The starting design was a 65-residue minibinder that laid two helices, joined by a loop, across a surface of helices and loops on bacterial bacterioferritin. All structures and outcomes described here were computed, with no affinity measurements behind them.

Target sequence: MQGDKKVIEQLNTALLSELTAIAQYMTQSEICQGWGYKRLGDLTKARAIEEMKHAEGLIERIIFLDSIPAATIGLKPRFGANVQEQIEIDLKDEQDAVRDYNEAAKICDKAGDGGSRALFERMIGDEERHADFLEAQLHAIKELGVANYLAQQMGGK

Starting binder sequence: MSRRRRRLRRIVIAVLGEELMDDMVEVFEDVIEEDGDDGDGEILDEDMAERVVERFAEEFYDYWR

Computed backbone of the complex, before any changes:
Amino acid sequence: MQGDKKVIEQLNTALLSELTAIAQYMTQSEICQGWGYKRLGDLTKARAIEEMKHAEGLIERIIFLDSIPAATIGLKPRFGANVQEQIEIDLKDEQDAVRDYNEAAKICDKAGDGGSRALFERMIGDEERHADFLEAQLHAIKELGVANYLAQQMGGK
Amino acid sequence: MSRRRRRLRRIVIAVLGEELMDDMVEVFEDVIEEDGDDGDGEILDEDMAERVVERFAEEFYDYWR
């Protein structure tokens, strides 16, 4: 099916962001595991897999619209100096994704592309859920102190 | 999904995966270099970076298999 050029641009921009997020969360997971924070490491890996689901949907939609994903990979993962800083970076990234995907959904609606709009709306819901999780972690760090928070991340039952 | 679209999807994933891994390696090299002479960054060292790239490749391509 022939896709709208602006919609395809939004799908490619989102794909770049999702691929960057996969790399960022996979790296964070390995670092957390190496530091002994198994609980946070496992949760972060699960998040990377959810971003793979987003990337899958975007790739398949672009192909369905008779396009191929653009070779515009050049986004770089960002790393903080510690767990708290990394959570702050991740929260900003999730909030940026929510804002950007809401704008993409408007562009899809204007183009009459309901399938692409529905994809962005599902992704918004997932990103908002993760932003809520990250905000809760920062709140826990504030209430418990970072050392007590990290002790809770070292294992689980 | 049609056979044609499945084949195209595989090619796209292989290309994007390779390019993203190259970008990750470049970022990791920059981070390690900026950490100074000892190369013992709090987030990444060469051993961790190598493990991350290997793990990323394994999980990324395994997801798409």

The binder's first helix followed a mostly hydrophobic track, from target I63 and F64 past L19 and I59 to the loop bearing I73, P77 and F79. Binder R9 formed salt bridges with target E56 and E60, and binder I43 reached from the connecting loop to target I31 and W35. On the second helix, R55 paired with target E30, E59 paired with target K45, and Y63 and W64 rested around target E56.

The variant E26S+Y63V was predicted to destabilize the complex relative to the starting design. Binder Y63 had lain against target I49, M52, K53 and E56 and hydrogen bonded to E56, whereas the short valine reached only M52. Binder position 26 had no steady contact in either form, so the missing ring and hydroxyl were the likelier cause.

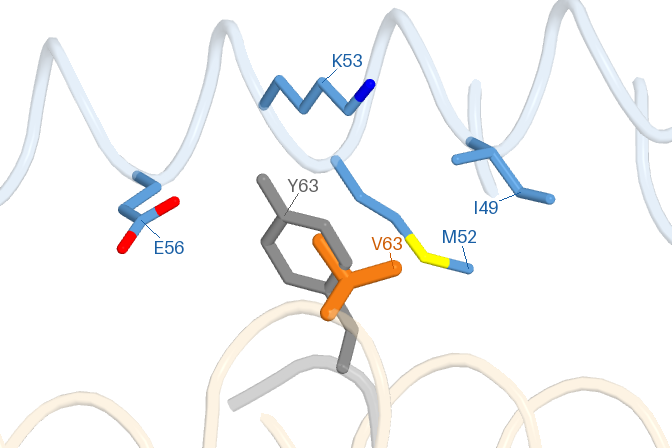
Y63V beside target I49, M52, K53 and E56, with the old side chain gray, the new one orange and target residues blue. Dashes in these pictures mark polar contacts in a single prediction; the text follows the consensus of the predictions, so the two can differ.

For R5V+F60Y, the prediction was a large destabilization. Binder R5 had leaned on target I63 and F64, while binder F60 only grazed target M52. The variant could not be placed reliably on the target, leaving it unclear whether the smaller valine or the added hydroxyl was responsible.

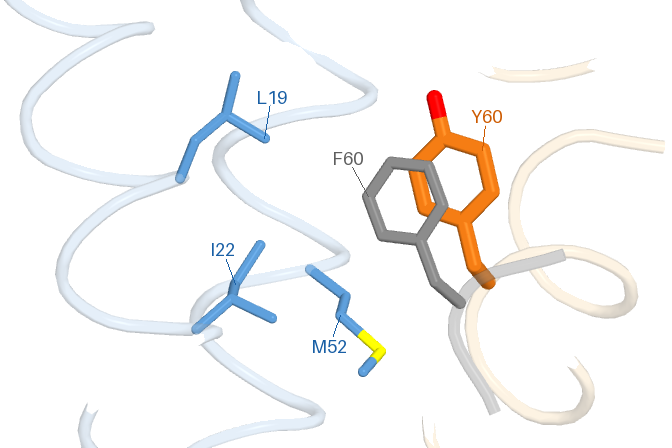
F60Y with target L19, I22 and M52.

L44W+M48K+Y63E was predicted to destabilize the complex severely, and its binding arrangement was uncertain. Binder L44 had only brushed target T27, M48 had covered target E30 and I31, and Y63 had hydrogen bonded to target E56. Replacing that tyrosine with a carboxylate beside an acidic residue was plausibly costly, although the other edits may have contributed.

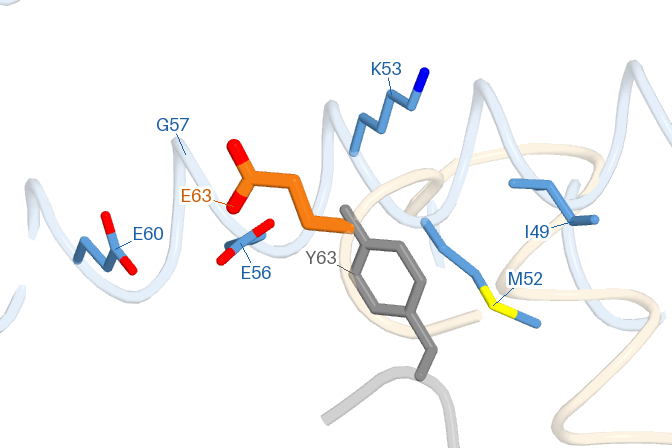
Y63E laid onto the earlier design's pose, near target I49, M52, K53, E56 and E60.

R5E+L20M+W64F was predicted to stabilize the complex greatly and became the parent sequence, the basis for further edits. Binder L20 had touched target L19 and I73; the longer, flexible methionine kept L19 and exchanged I73 for I22 and L75. The other edits shed contacts, with E5 retaining only target I63 and binder F64 only target E56. A better hydrophobic fit at position 20 was a reasonable explanation, but no edit was tested alone.

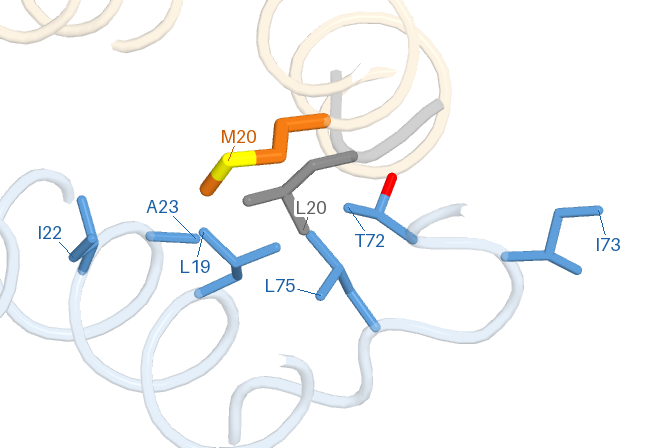
L20M among target L19, I22, A23, I73 and L75.

R9L+E19Q left the predicted stability essentially unchanged and was not kept. Leucine gave up the salt bridges to target E56 and E60 and lay against target I59, E60 and I63, while the hydrogen bond from binder position 19 moved from the backbone of target T72 to that of A71. Nonpolar packing may have offset the lost charge pairing.

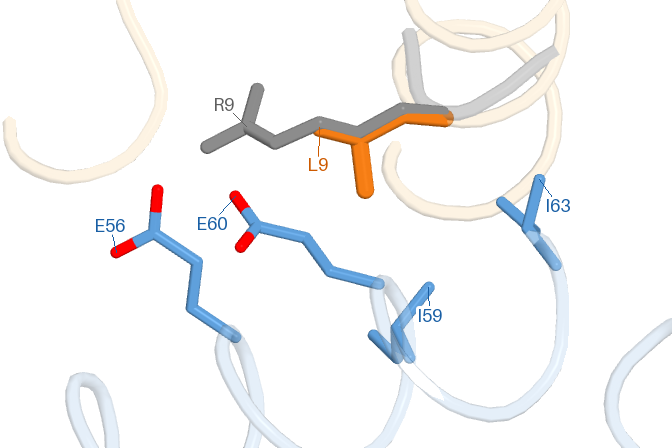
R9L beside target E56, I59, E60 and I63.

With E19V+D23Q, the complex was predicted to be more stable, and both edits entered the parent sequence. Binder V19 rested on target I73, giving up the glutamate's contact with target A71 and hydrogen bond to T72. Binder D23 had bonded to the backbone of target G74; Q23 bonded to the backbones of target I73 and L75 and still packed against both. The pair appeared to suit a loop that exposes both nonpolar side chains and backbone polar groups.

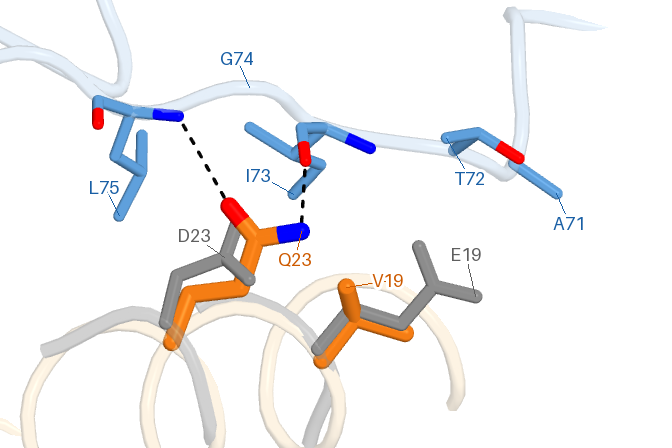
D23Q and E19V along the target loop from A71 to L75.

F28L+E59L was predicted to destabilize the complex relative to this new parent sequence. Binder L28 kept target F79 but lost T27. Binder L59 added contacts with target I49 and M52 but could not form the salt bridge to target K45. The extra packing apparently did not repay the loss of the charge pair, the aromatic ring or both.

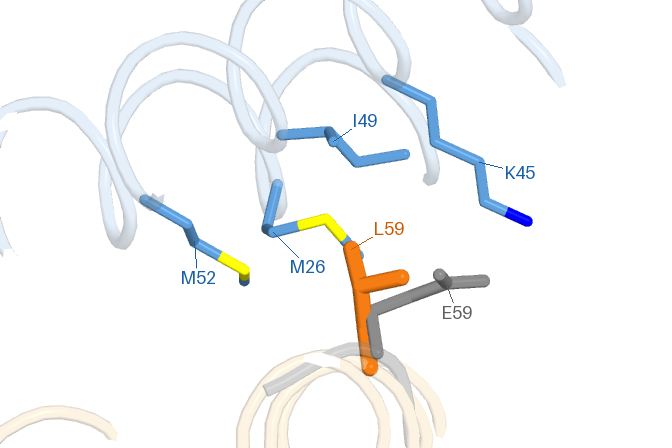
E59L with target M26, K45, I49 and M52.

Predicted stability hardly moved with L16I+R55D, and the parent sequence was retained. Binder I16 held target L19 and I59 but no longer reached I73. Aspartate replaced the salt bridge to target E30 with a nearby like charge, so that bridge seemed dispensable, although a new contact between binder V52 and target M26 may have compensated.

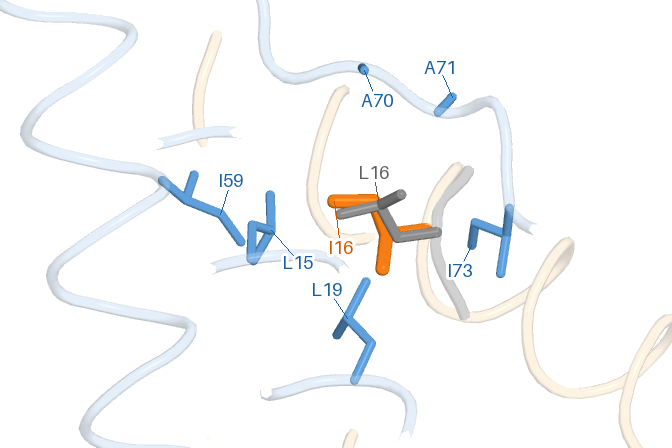
L16I among target L15, L19, I59 and I73.

A large predicted destabilization followed from L16F+F64S. In the parent sequence, L16 sat among target L19, I59 and I73, and binder F64 lay against target E56. One edit added bulk to a hydrophobic site and the other removed a ring, but without a dependable model of the bound variant, the contacts could not distinguish their effects.

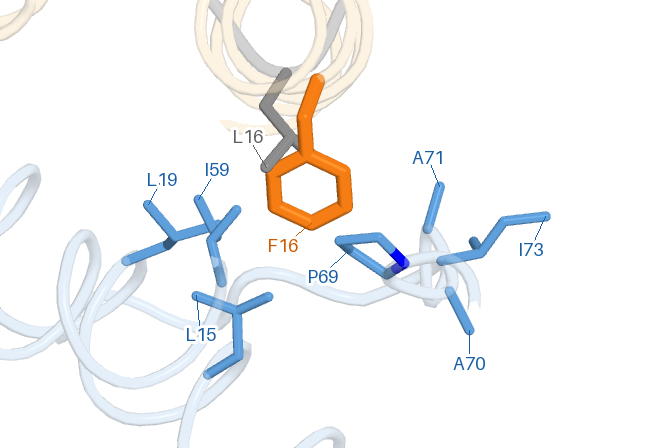
L16F with target L15, L19, I59, P69 and I73.

R55Q+F56W was predicted to destabilize the complex strongly. Binder Q55 exchanged the salt bridge to target E30 for contact with target M26 and a hydrogen bond to K45. Binder W56 still touched target I22, but binder M20 lost I22 and Y63 lost target I49. Because an earlier variant had tolerated losing R55, the bulky indole disturbing nearby packing was the more plausible cause.

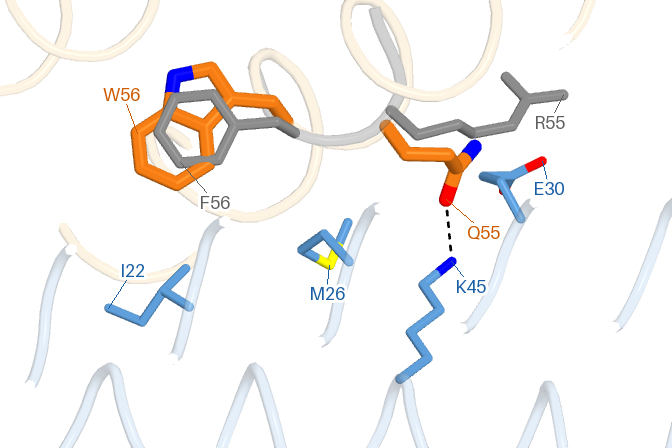
R55Q and F56W beside target I22, M26, E30 and K45.

The variant F28L+D30N+Y63H lowered the predicted stability of the complex. Histidine preserved the hydrogen bond to target E56 and contact with M52 and K53, but fell short of I49. Binder L28 kept target T27 and F79, and position 30 had no steady partner before or after. This suggested that the larger ring of Y63 mattered beyond its hydrogen bond, though the edits were not separated.

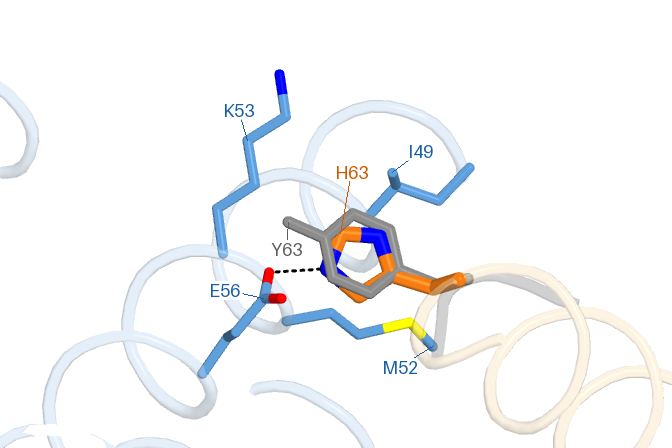
Y63H with target I49, M52, K53 and E56.

L16I+M48Q was predicted neither to stabilize nor to destabilize the complex, and was set aside. Isoleucine again lost target I73, and binder Q48 kept target E30 but lost I31. Elsewhere, binder L44 took over target I31 from binder I43, and R4 gained a salt bridge to target D66, shifts that may have balanced the losses.

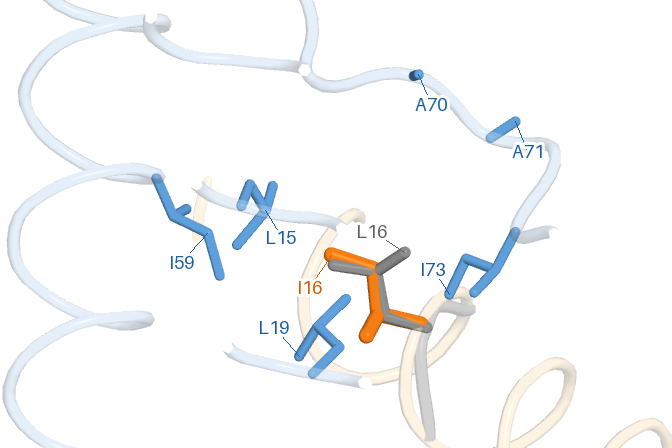
L16I beside target L19, I59, A70, A71 and I73.

With L8M+R9L+F64M, the complex was predicted to be far less stable. Binder M8 stayed on target I63, L9 again traded salt bridges for packing around target I59 and I63, and M64 touched target M52 as well as E56. These contacts did not explain so large a drop. R9L had been tolerated before, which pointed toward the methionines, and both variants that removed the ring at binder position 64 had fared very poorly.

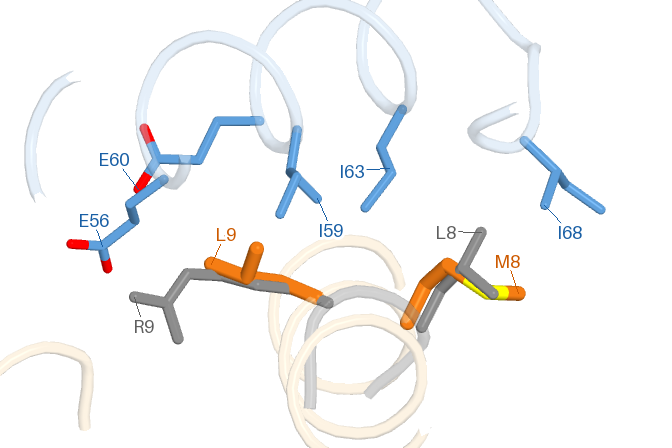
R9L and L8M with target E56, I59, E60, I63 and I68.

R9L+Q23E+F28L was predicted to destabilize the complex. Binder E23 kept its hydrogen bonds to the target loop and added one to the G74 backbone. However, position 9 lost its salt bridges, L28 lost target T27, and binder L16 slipped off target L19. These losses may have accumulated, and the cost of partly burying a charge at position 23 may have outweighed the added bond.

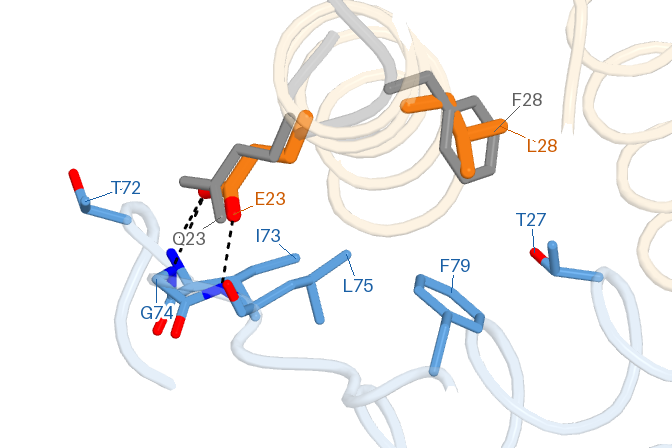
Q23E and F28L near target T27, I73, G74, L75 and F79.

No appreciable change in stability was predicted for L16I+I43L, so the parent sequence stood. Binder I16 exchanged target I73 for A71 while keeping L19 and I59, and binder L43 held target W35 but released I31. Both sites appeared to accept a differently branched side chain of the same size.

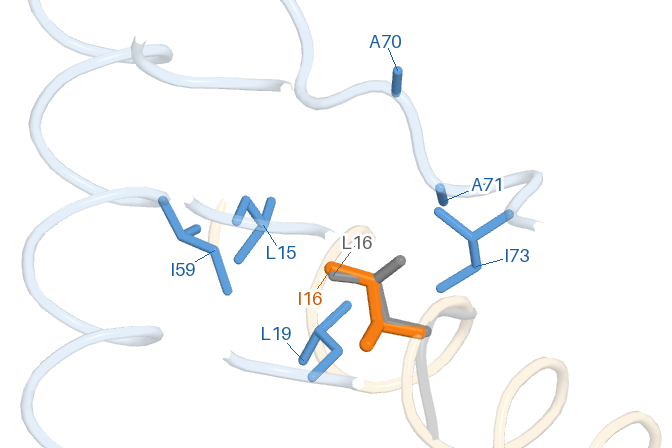
L16I with target L15, L19, I59, A71 and I73.

F28L+M48Q was about level with the parent sequence in predicted stability and was not adopted. Leucine maintained contact with target T27 and F79, while glutamine again touched target E30 without I31. F28L was therefore tolerable in this setting, suggesting that its companion edits contributed to the earlier declines.

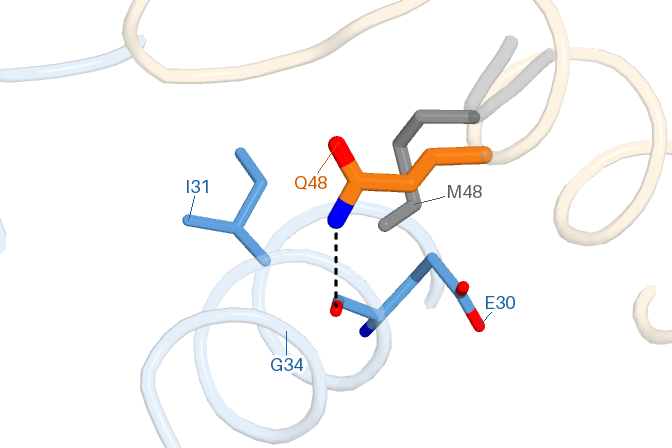
M48Q beside target E30, I31 and G34.

Combining L16M+M48F was predicted to destabilize the complex. Binder M16 gained target L15 and P69 but left L19. Binder F48 added target T27, while binder I43 lost target I31 and R51 lost target E30. Either the vacated L19 contact or crowding by the new ring could have accounted for the result.

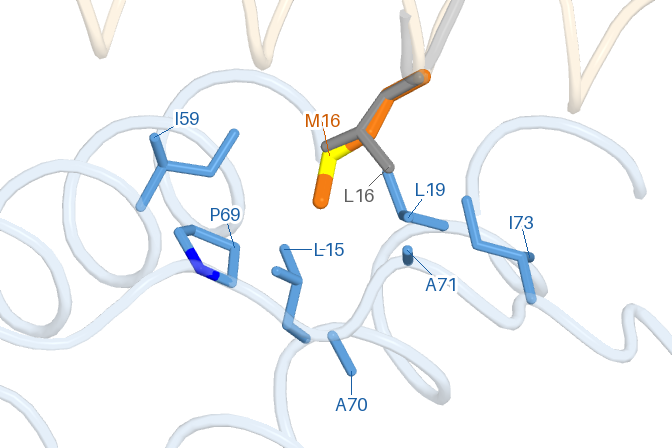
L16M among target L15, L19, I59, P69 and I73.

L16F+I43M had essentially no predicted effect on stability and was not carried forward. Phenylalanine kept target L19, I59 and I73 and extended to L15, P69 and A70, while binder M43 added target A81. The wider contact brought no evident benefit, but it showed that a ring could fit at position 16, making F64S the likelier source of the damage in L16F+F64S.

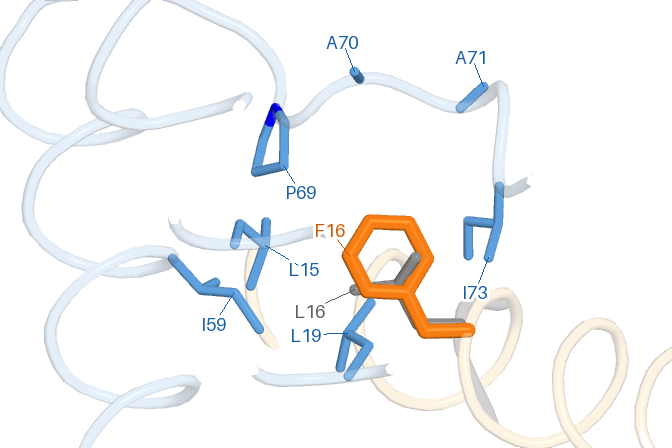
L16F beside target L15, L19, I59, P69, A70 and I73.

The best design overall carried R5E+E19V+L20M+D23Q+W64F. It was predicted to form a much more stable complex than the starting design, with a confidently modelled interface.

Final binder sequence: MSRRERRLRRIVIAVLGEVMMDQMVEVFEDVIEEDGDDGDGEILDEDMAERVVERFAEEFYDYFR

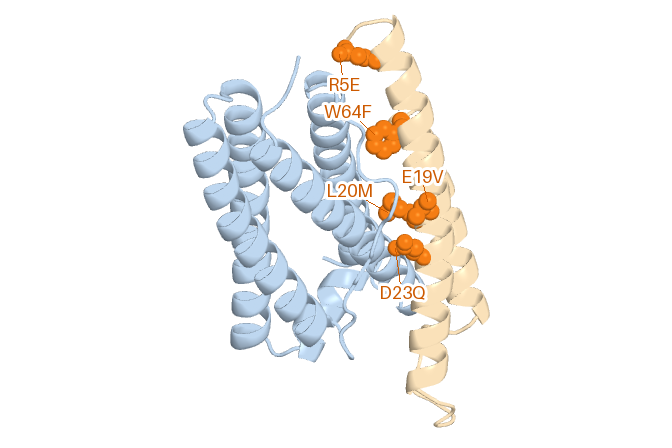
The whole final complex, with the target pale blue, the binder pale orange and side chains that differ from the start as orange spheres.

The predictions favored a binder that covered the hydrophobic patch around target L19, I22 and I59 and engaged the neighboring I73 to L75 loop. The preferred combination was methionine at binder position 20, valine at 19 and a neutral, backbone-bonding glutamine at 23, with a nonpolar residue at 16 that stayed on target L19. On the second helix, they favored tyrosine at 63, spanning target I49 to E56, phenylalanines at 56, 60 and 64, and glutamate at 59 opposite target K45. Binder positions 9, 28, 43, 48 and 55 accepted some substitutions without predicted gain.

The changes to avoid, inferred from edits made in combination, were shrinking or charging Y63, removing the ring at 64, enlarging F56 or F60, and breaking the salt bridge from E59. Added contacts alone did not reliably raise predicted stability, particularly when other binder residues lost their hold on the target in exchange.